# A Three-Helix Minibinder on a PH Domain-Containing Protein

Our target was a PH domain-containing protein from Burkholderiales, possibly one domain of a longer chain. Every structure and binding effect I describe is a model's prediction, not a laboratory finding.

The target sequence: MNLRVAQLLLAGEYICSIRYPVEHEILLDNEEQEEVGQWLSKINMRLARVGDEGAFFMAPSVISAREITQVKTELVKFRDEYGPAVQLLDFIRQTDAGAIGLSPGEYLSLYQLESAVAQSTMLETQLKGLIGVISNAAQRNTNHENLRRLLEHLAKDGYVHLVNKDTSTYQVTGKIDQLYAVLQFLDENKVIPRSEVDDQEGEDEKPDLVDEARRPIDEGDLA

The starting minibinder, 84 residues long: MSKKKSKDEVISEPEISEELDEELYEFAMEMVEWFKEQKKKHGKAYDKHGWKIYLLMFHFFMPPFLSFMDSERREEVMKEIKKL

Folding the sequences together gives this model.
């Protein structure tokens, strides 16, 4: 049994092929899955997977009302808290600075976003509306403060990571690739209509996150 | 618990009472109905912008939480999610 895999599972990590490619590959072996599963069973846990091909994670073997309450709390949190996060990411994609910067390992700076917002009254109005959902004081804040709150919110949720405090520079994490994998799955199963929006792709309009997920897949980029 | 096993037999099924499994299923379906209401309420915005991304993030997070259900109910919930 691989020690690093065990440490990640116990930490509550999702072992995906993007963030943990070596450990994910180890878990693709059925013998390793059985060994890990038997080990986890000794602590009343089991090895679970996101769908047929997704990340591996540790889940409870026996489910009581306590676990159900926790799941309900997390799903309500998803419904009520992550909606703004999705809209914040879509907002970033609409800026020139963010149009390419929402790939894992790319950088986003507060200065670049602030410059983009300063050049567009539409973006400034959108920012105030989005931050109003997150903060009671958005209308009184400067664009700088609102963008800082936006980036701090995304960092708390793990989508970006602060790498330089003095310049407020963030790096996009691999968590956004889990979102892209879901988008690709839905696109491949015809959940997202392609034809009604194709004309927008040929013009100056920047792609949203759904459009970006469909294109970067160029089959090789998700690794 | 569950009488039927998923075709992913290497990944074990949870031990959950029928009552709790049904409670979780009903809650998951309440969330699906909430998304249907958002789509009807927001219409074009739901299909085109942040609400699409919001829905797709819901699809991403639901499978880990649904792992508490037996595979048959989990697959049924996922089937309903795909209709959104």
């Amino acid at each position: 049994m691989n020690l690093r895999v065990a440490q990640l599972l116990l930490a509550g990590e999702y072992i995906c092929s993007i963030r943990y490619p070596v450990e994910h590959e180890i878990l693709l072996d059925n013998e390793e899955q059985e060994e890990v599963g038997q080990w986890l069973s000794k602590i009343n846990m089991r090895l679970a997977r996101v769908g047929d091909e997704g990340a591996f994670f540790m889940a409870p073997s026996v489910i009581s009302a306590r676990e159900i309450t926790q799941v309900k709390t997390e799903l309500v949190k998803f419904r009520d808290e992550y909606g703004p996060a999705v809209q914040l990411l879509d907002f970033i994609r609409q800026t020139d600075a963010g149009a390419i910067g929402l790939s894992p390992g790319e950088y986003l700076s507060l200065y670049q976003l602030e410059s983009a917002v300063a050049q567009s009254t539409m973006l400034e109005t959108q920012l105030k509306g989005l931050i109003g959902v997150i903060s009671n004081a958005a209308q009184r804040n400067t664009n700088h403060e609102n963008l800082r709150r936006l980036l701090e919110h995304l960092a708390k949720d793990g989508y970006v990571h602060l790498v330089n405090k003095d310049t407020s520079t963030y790096q996009v994490t691999g968590k956004i690739d889990q979102l892209y994998a879901v988008l690709q799955f839905l696109d491949e199963n015809k959940v997202i209509p392609r034809s009604e929006v194709d004309d927008q792709e040929g013009e100056d309009e920047k792609p949203d996150l759904v459009d970006e997920a469909r294109r970067p897949i160029d089959e090789g980029d998700l690794a | 618990m569950s009488k039927k096993k998923s075709k992913d037999e290497v990944i074990s099924e949870p031990e959950i009472s029928e009552e709790l499994d049904e409670e979780l299923y009903e809650f998951a379906m309440e969330m699906v109905e909430w998304f249907k209401e958002q789509k009807k309420k927001h219409g074009k915005a739901y299909d085109k912008h942040g609400w699409k991304i919001y829905l797709l993030m819901f699809h991403f997070f639901m499978p880990p939480f649904l792992s508490f259900m037996d595979s048959e109910r989990r697959e049924e919930v996922m089937k309903e999610i795909k209709k959104l």

In the starting model, the binder's leading loop ran beside target residues Arg46 to Arg49 and Ser61 to Ile63, with Glu15 pairing backbone to backbone with Ser61 and Ile63. Helix 1 lay over the target's Ala65 to Arg79 helix. Helix 2 added a row of aromatic side chains, including Phe58, Phe61, Phe65 and Phe68, around target Phe78, Leu75 and Val71.

## The leading loop and the two long helices

The first mutant carried Val10 to Arg in the loop and Trp51 to Phe at the start of helix 2. Relative to the parent sequence, this pair was predicted to leave the association with the target essentially unaltered. Val10 had rested on target Gln33, and Arg10 found no lasting partner. Residue 51 only brushed Gln87 in either form. Neither side chain seemed to carry much of the interface.

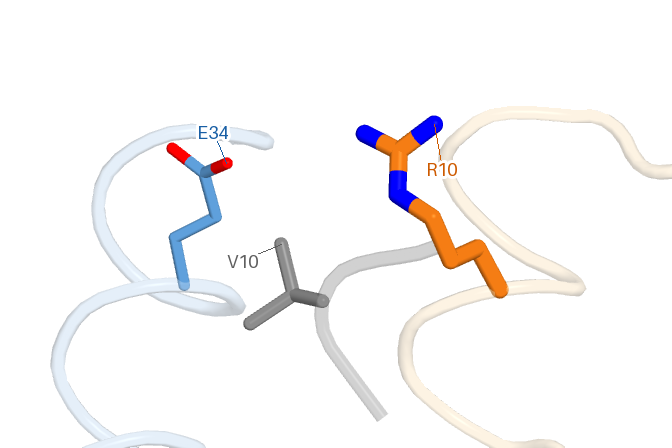
Val10 to Arg near target Glu34, with the old side chain in gray, the new one in orange and the target's residues in blue. Dashes in these pictures mark polar contacts in a single prediction; only those that persist from model to model count as bonds in the text.

Next came Glu23 to Leu on helix 1 with Tyr54 to Phe on helix 2. Predicted outcome: a large loss of affinity, so the parent sequence stayed. Glu23 had formed a salt bridge with target Lys72, and the Tyr54 side chain had hydrogen-bonded to the backbone of Arg79. Leucine has no charge and phenylalanine no hydroxyl, so both links were probably lost. The model gave no dependable pose, and the pair cannot be separated.

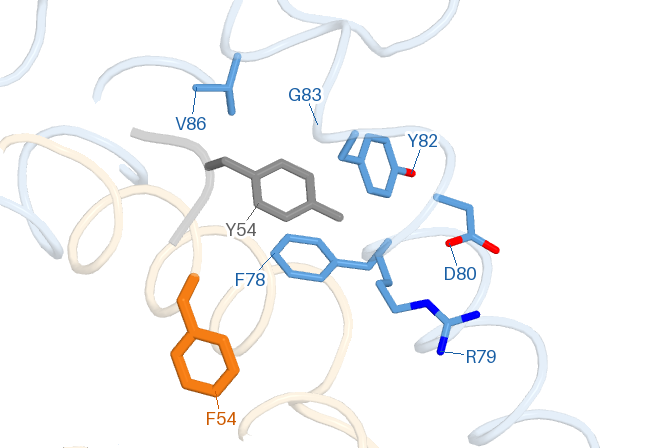
Tyr54 to Phe, laid onto the earlier design's pose, near target Phe78, Arg79 and Gly83.

A triple mutant followed: Glu13 to Phe in the loop, with Phe60 to Trp and Phe65 to Leu on helix 2. As a result, predicted affinity decreased. Glu13 had merely grazed target Arg46, Phe60 had touched Val182, and Phe65 had covered Val71, Glu74 and Leu75. Leucine offers less surface than phenylalanine there, which may have contributed, but without a reliable pose the three substitutions could not be ranked.

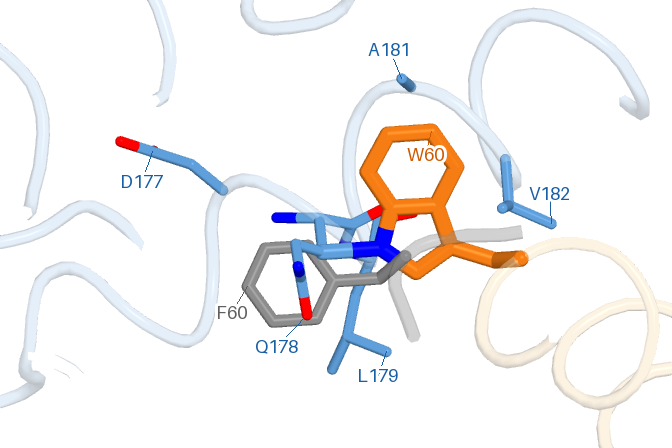
Phe60 to Trp beside target Leu179, Ala181 and Val182.

On helix 1, we then looked at Leu24 to Asp together with Trp34 to Gln. The two made predicted binding weaker, and the parent sequence was kept. Leu24 had sat against target Ile68 and Val71, while Trp34 had lain on Arg79. A likely reason is that aspartate brought a charge to a greasy patch, though the loss of the tryptophan ring may have mattered too.

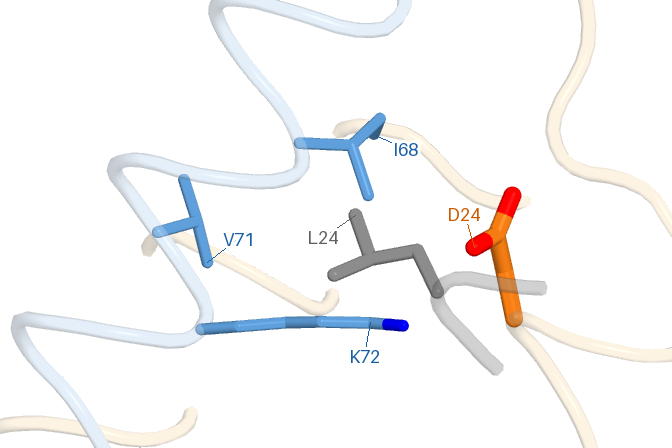
Leu24 to Asp, laid onto the earlier design's pose, near target Ile68, Val71 and Lys72.

The next mutant combined Ile11 to Thr and Pro14 to Phe in the loop with Phe68 to Tyr on helix 2. Judged against the parent sequence, the predicted effect was a reduction. Ile11 had covered target Leu47, Ala48 and Arg49; Pro14 had touched Arg46; Phe68 had met Pro60, Ile63, Glu67 and Val71. Tyrosine's added hydroxyl may have suited that mostly nonpolar site poorly. No trustworthy pose emerged to divide the blame.

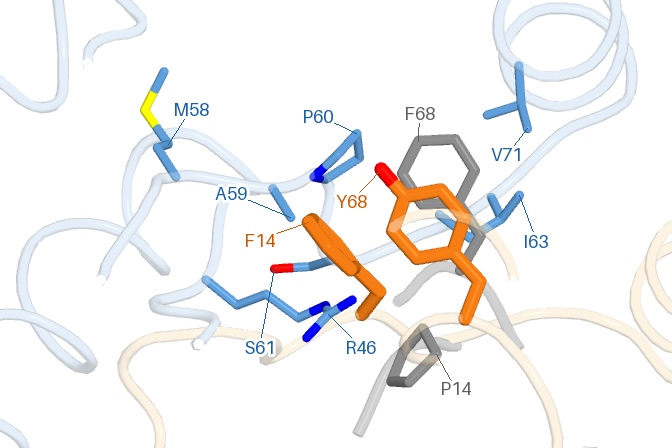
Phe68 to Tyr and Pro14 to Phe, laid onto the earlier design's pose, near target Arg46, Pro60 and Ile63.

## The loop's backbone and the middle of the helices

Glu15 to Asn in the loop was paired with Met31 to Glu on helix 1. Relative to the parent sequence, the two were not predicted to alter the association appreciably. Asn15 kept the backbone pairing with target Ser61 and Ile63 and the contact with Val62. Glu31 gave up Leu75 but gained a salt bridge with Arg79, a plausible trade of greasy contact for charge.

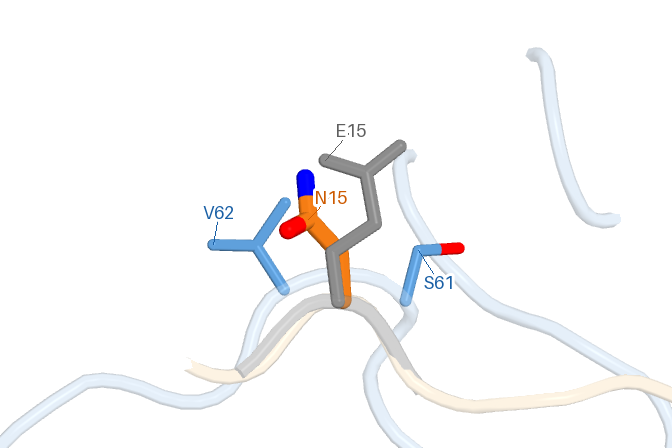
Glu15 to Asn beside target Ser61 and Val62.

Then came Leu20 to Tyr on helix 1 and Phe60 to Leu on helix 2. Predicted outcome: a large loss of affinity. Leu20 had nestled against target Ser64, Ala65 and Ile68, and Phe60 against Val182. The bulky tyrosine ring may have been hard to fit at position 20, but the model could not place this mutant with confidence.

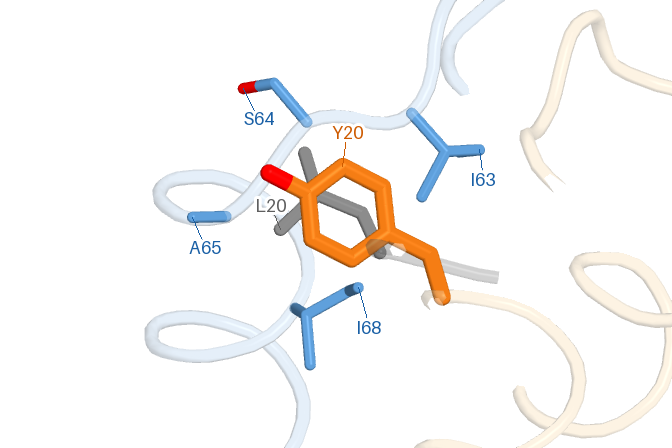
Leu20 to Tyr near target Ser64, Ala65 and Ile68.

Back in the loop, the substitutions were Ile11 to Tyr, Ser12 to Gly and Ile16 to Val. Predicted affinity held about level. Tyr11 still covered target Leu47, Ala48 and Arg49, and Val16 still met Ile63. The backbone hydrogen bond from residue 12 to Arg46 faded to a glancing touch. Retained nonpolar contact probably helped offset that.

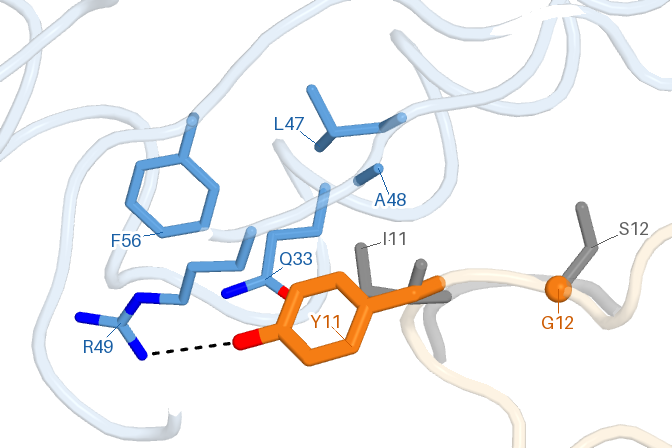
Ile11 to Tyr and Ser12 to Gly near target Leu47, Ala48 and Arg49.

On helix 2, Met57 to Asn joined Phe60 to Leu. Together they made predicted binding little different. Asn57 kept target Phe78 but lost Val86 and Leu179; Leu60 had no stable contact; the pose shifted, and Ser67 lost one hydrogen bond to Arg46. The contacts alone don't explain why so little changed. Since Phe60 to Leu was tolerated here, suspicion for the earlier large loss leans towards Tyr20, without proving it.

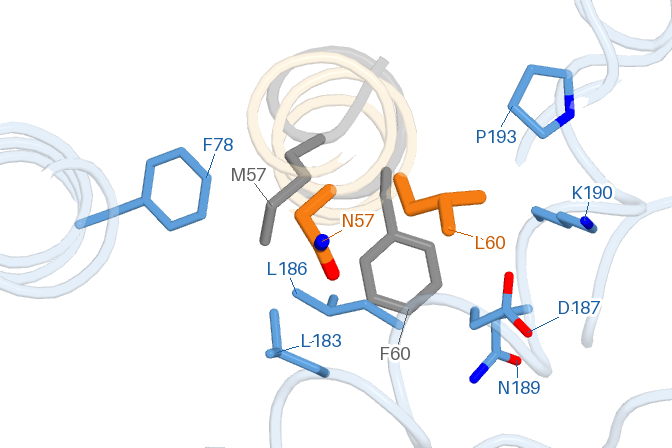
Met57 to Asn and Phe60 to Leu near target Phe78, Leu183 and Leu186.

## Helix 1 and the turn into helix 2

Here we had Leu20 to Met on helix 1 and Asp47 to Ser in the turn. Judged against the parent sequence, the predicted effect was an improvement, and both substitutions were carried forward. Met20 kept target Ser64, Ala65 and Ile68. Ser47 gained a hydrogen bond to Asp90, where the original aspartate would have brought a like charge; that may have helped. Trp34 also reached Phe78, and Gly50's backbone bonded to Gln87, while a few contacts elsewhere disappeared.

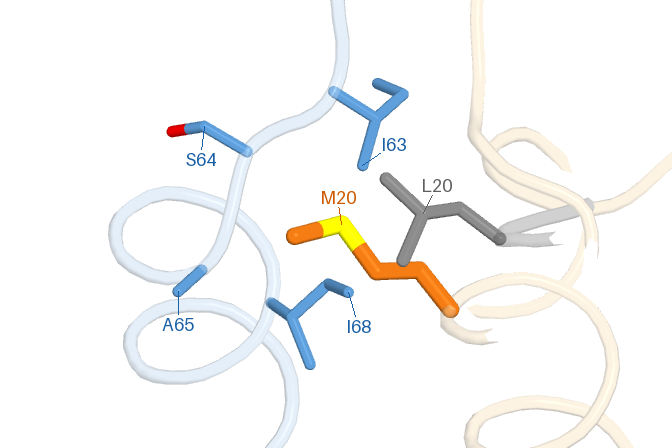
Leu20 to Met near target Ser64, Ala65 and Ile68.

With Met20 and Ser47 now in the parent sequence, we turned to Phe27 to Tyr on helix 1 and Lys44 to Thr in the turn. Relative to that parent, the association was predicted to stay much the same. Tyr27 still lay on target Lys72 and Leu75, and residue 44 still only skimmed Gln126. Keeping the aromatic ring probably preserved the contact at 27.

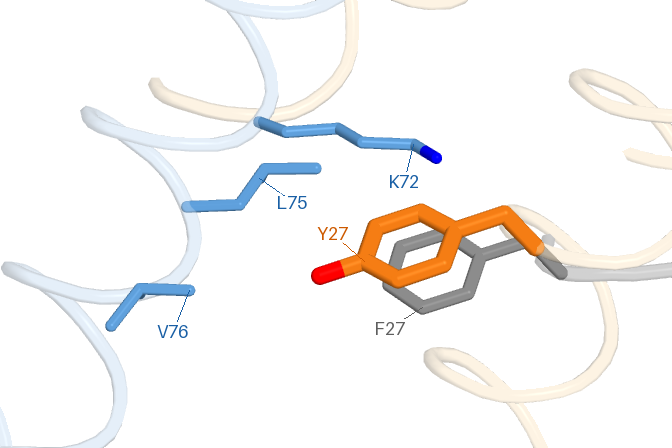
Phe27 to Tyr near target Lys72, Leu75 and Val76.

## Helix 2 and the ends of the chain

Helix 2 then received Ile53 to Leu, Tyr54 to His and Pro63 to Lys. Predicted outcome: a gain of affinity, and all three joined the parent sequence. Leu53 kept target Val86 and exchanged Leu209 and Val210 for Leu183. His54 retained Phe78 and Gly83, but Lys63 barely met Val50. The pose shifted, Ile11 gained Phe56, and Ser47 lost its bond to Asp90. These mixed changes don't clearly account for the gain.

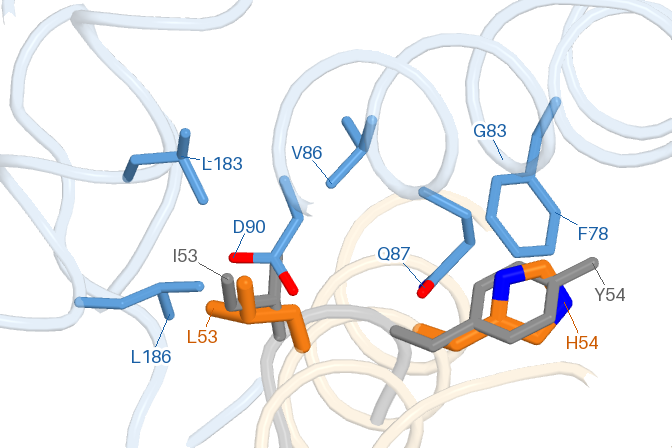
Ile53 to Leu and Tyr54 to His near target Phe78, Val86 and Leu183.

The following mutant carried Trp51 to Phe and Phe65 to Leu. Predicted affinity again held roughly steady. Leu65 kept target Val71 but lost Lys72 and Leu75, while Phe51 only grazed Gln87. Elsewhere, Ser47 regained its hydrogen bond to Asp90, which may have compensated in part.

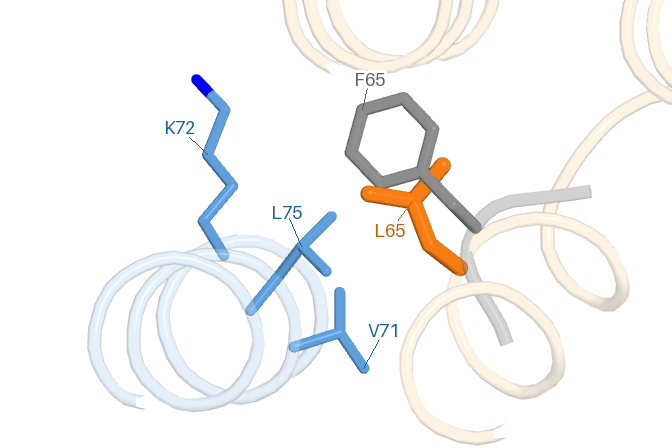
Phe65 to Leu near target Val71, Lys72 and Leu75.

Glu13 to Trp in the loop was tested with Met78 to Phe on helix 3. The pair made predicted binding no more than marginally different. Neither new side chain held a lasting target contact, which plausibly explains the small effect, even though the pose moved and a few contacts changed elsewhere.

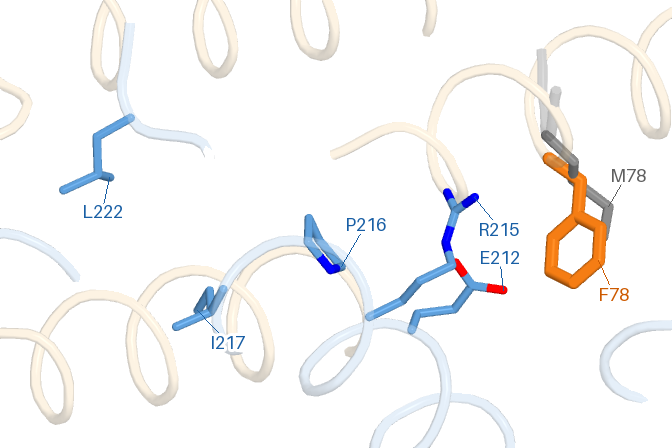
Met78 to Phe near target Ile217 and Leu222.

Last came Leu56 to Ser and Lys63 to Met, both on helix 2. Judged against the parent sequence, their predicted effect was an improvement, and both were kept. Leu56 had touched target Leu186; the Ser56 side chain instead hydrogen-bonded to the backbone of Val191. Met63 settled against Tyr14, Val50 and Phe57, where a nonpolar chain probably suited the surroundings better than lysine's charge.

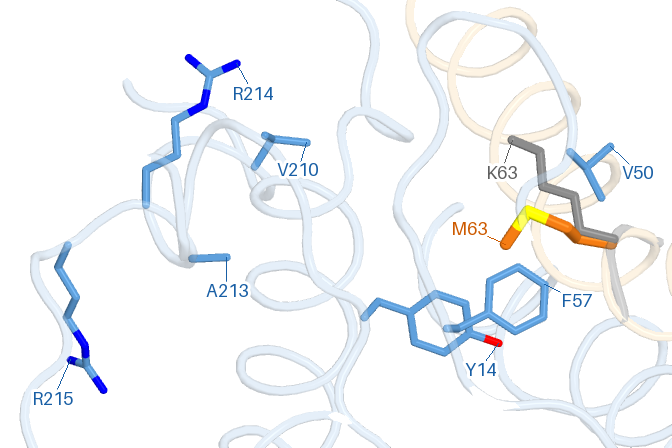
Lys63 to Met near target Tyr14, Val50 and Phe57.

That mutant was the overall best, predicted to bind far better than the starting design. It carried Met20, Ser47, Leu53, His54, Ser56 and Met63.

The final sequence: MSKKKSKDEVISEPEISEEMDEELYEFAMEMVEWFKEQKKKHGKAYSKHGWKLHLSMFHFFMMPFLSFMDSERREEVMKEIKKL

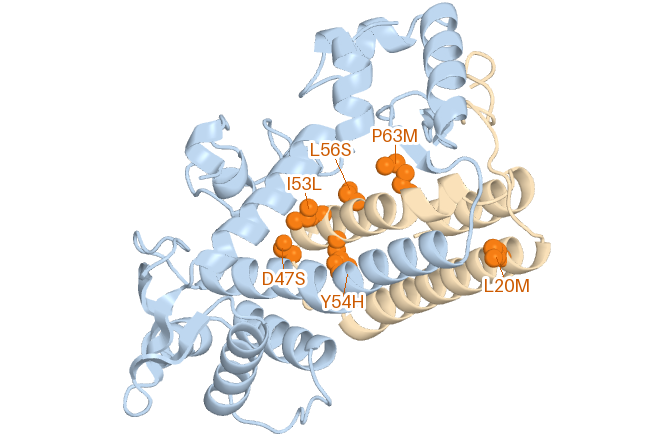
The whole final complex, with the target in pale blue, the binder in pale orange and the changed side chains as orange spheres.

## What this target wants from a binder

The predictions favored a loop that pairs its backbone at position 15 with target Ser61 and Ile63, and keeps nonpolar bulk at 11 and 16. On helix 1, they favored leucine or methionine at 20 and a nonpolar residue at 24; tyrosine at 20 and aspartate at 24 are best avoided, though each was tested only in company. Glu23 is worth keeping for Lys72, with the same caution. Position 31 accepted either methionine or a glutamate facing Arg79.

On helix 2, Phe58, Phe61 and Phe68 formed the aromatic face over Phe78, Leu75 and Val71. Position 65 was more forgiving, since leucine passed in one pairing. Serine suited 56, within reach of Val191's backbone, and methionine suited 63, beside Tyr14, Val50 and Phe57. At 54, histidine belonged to a favorable trio, whereas phenylalanine appeared in a poor pair. In the turn, serine at 47 looked preferable to aspartate near Asp90, although its hydrogen bond came and went. Positions 10, 13, 44, 51 and 78 offered little grip, so they are weaker places to seek gains.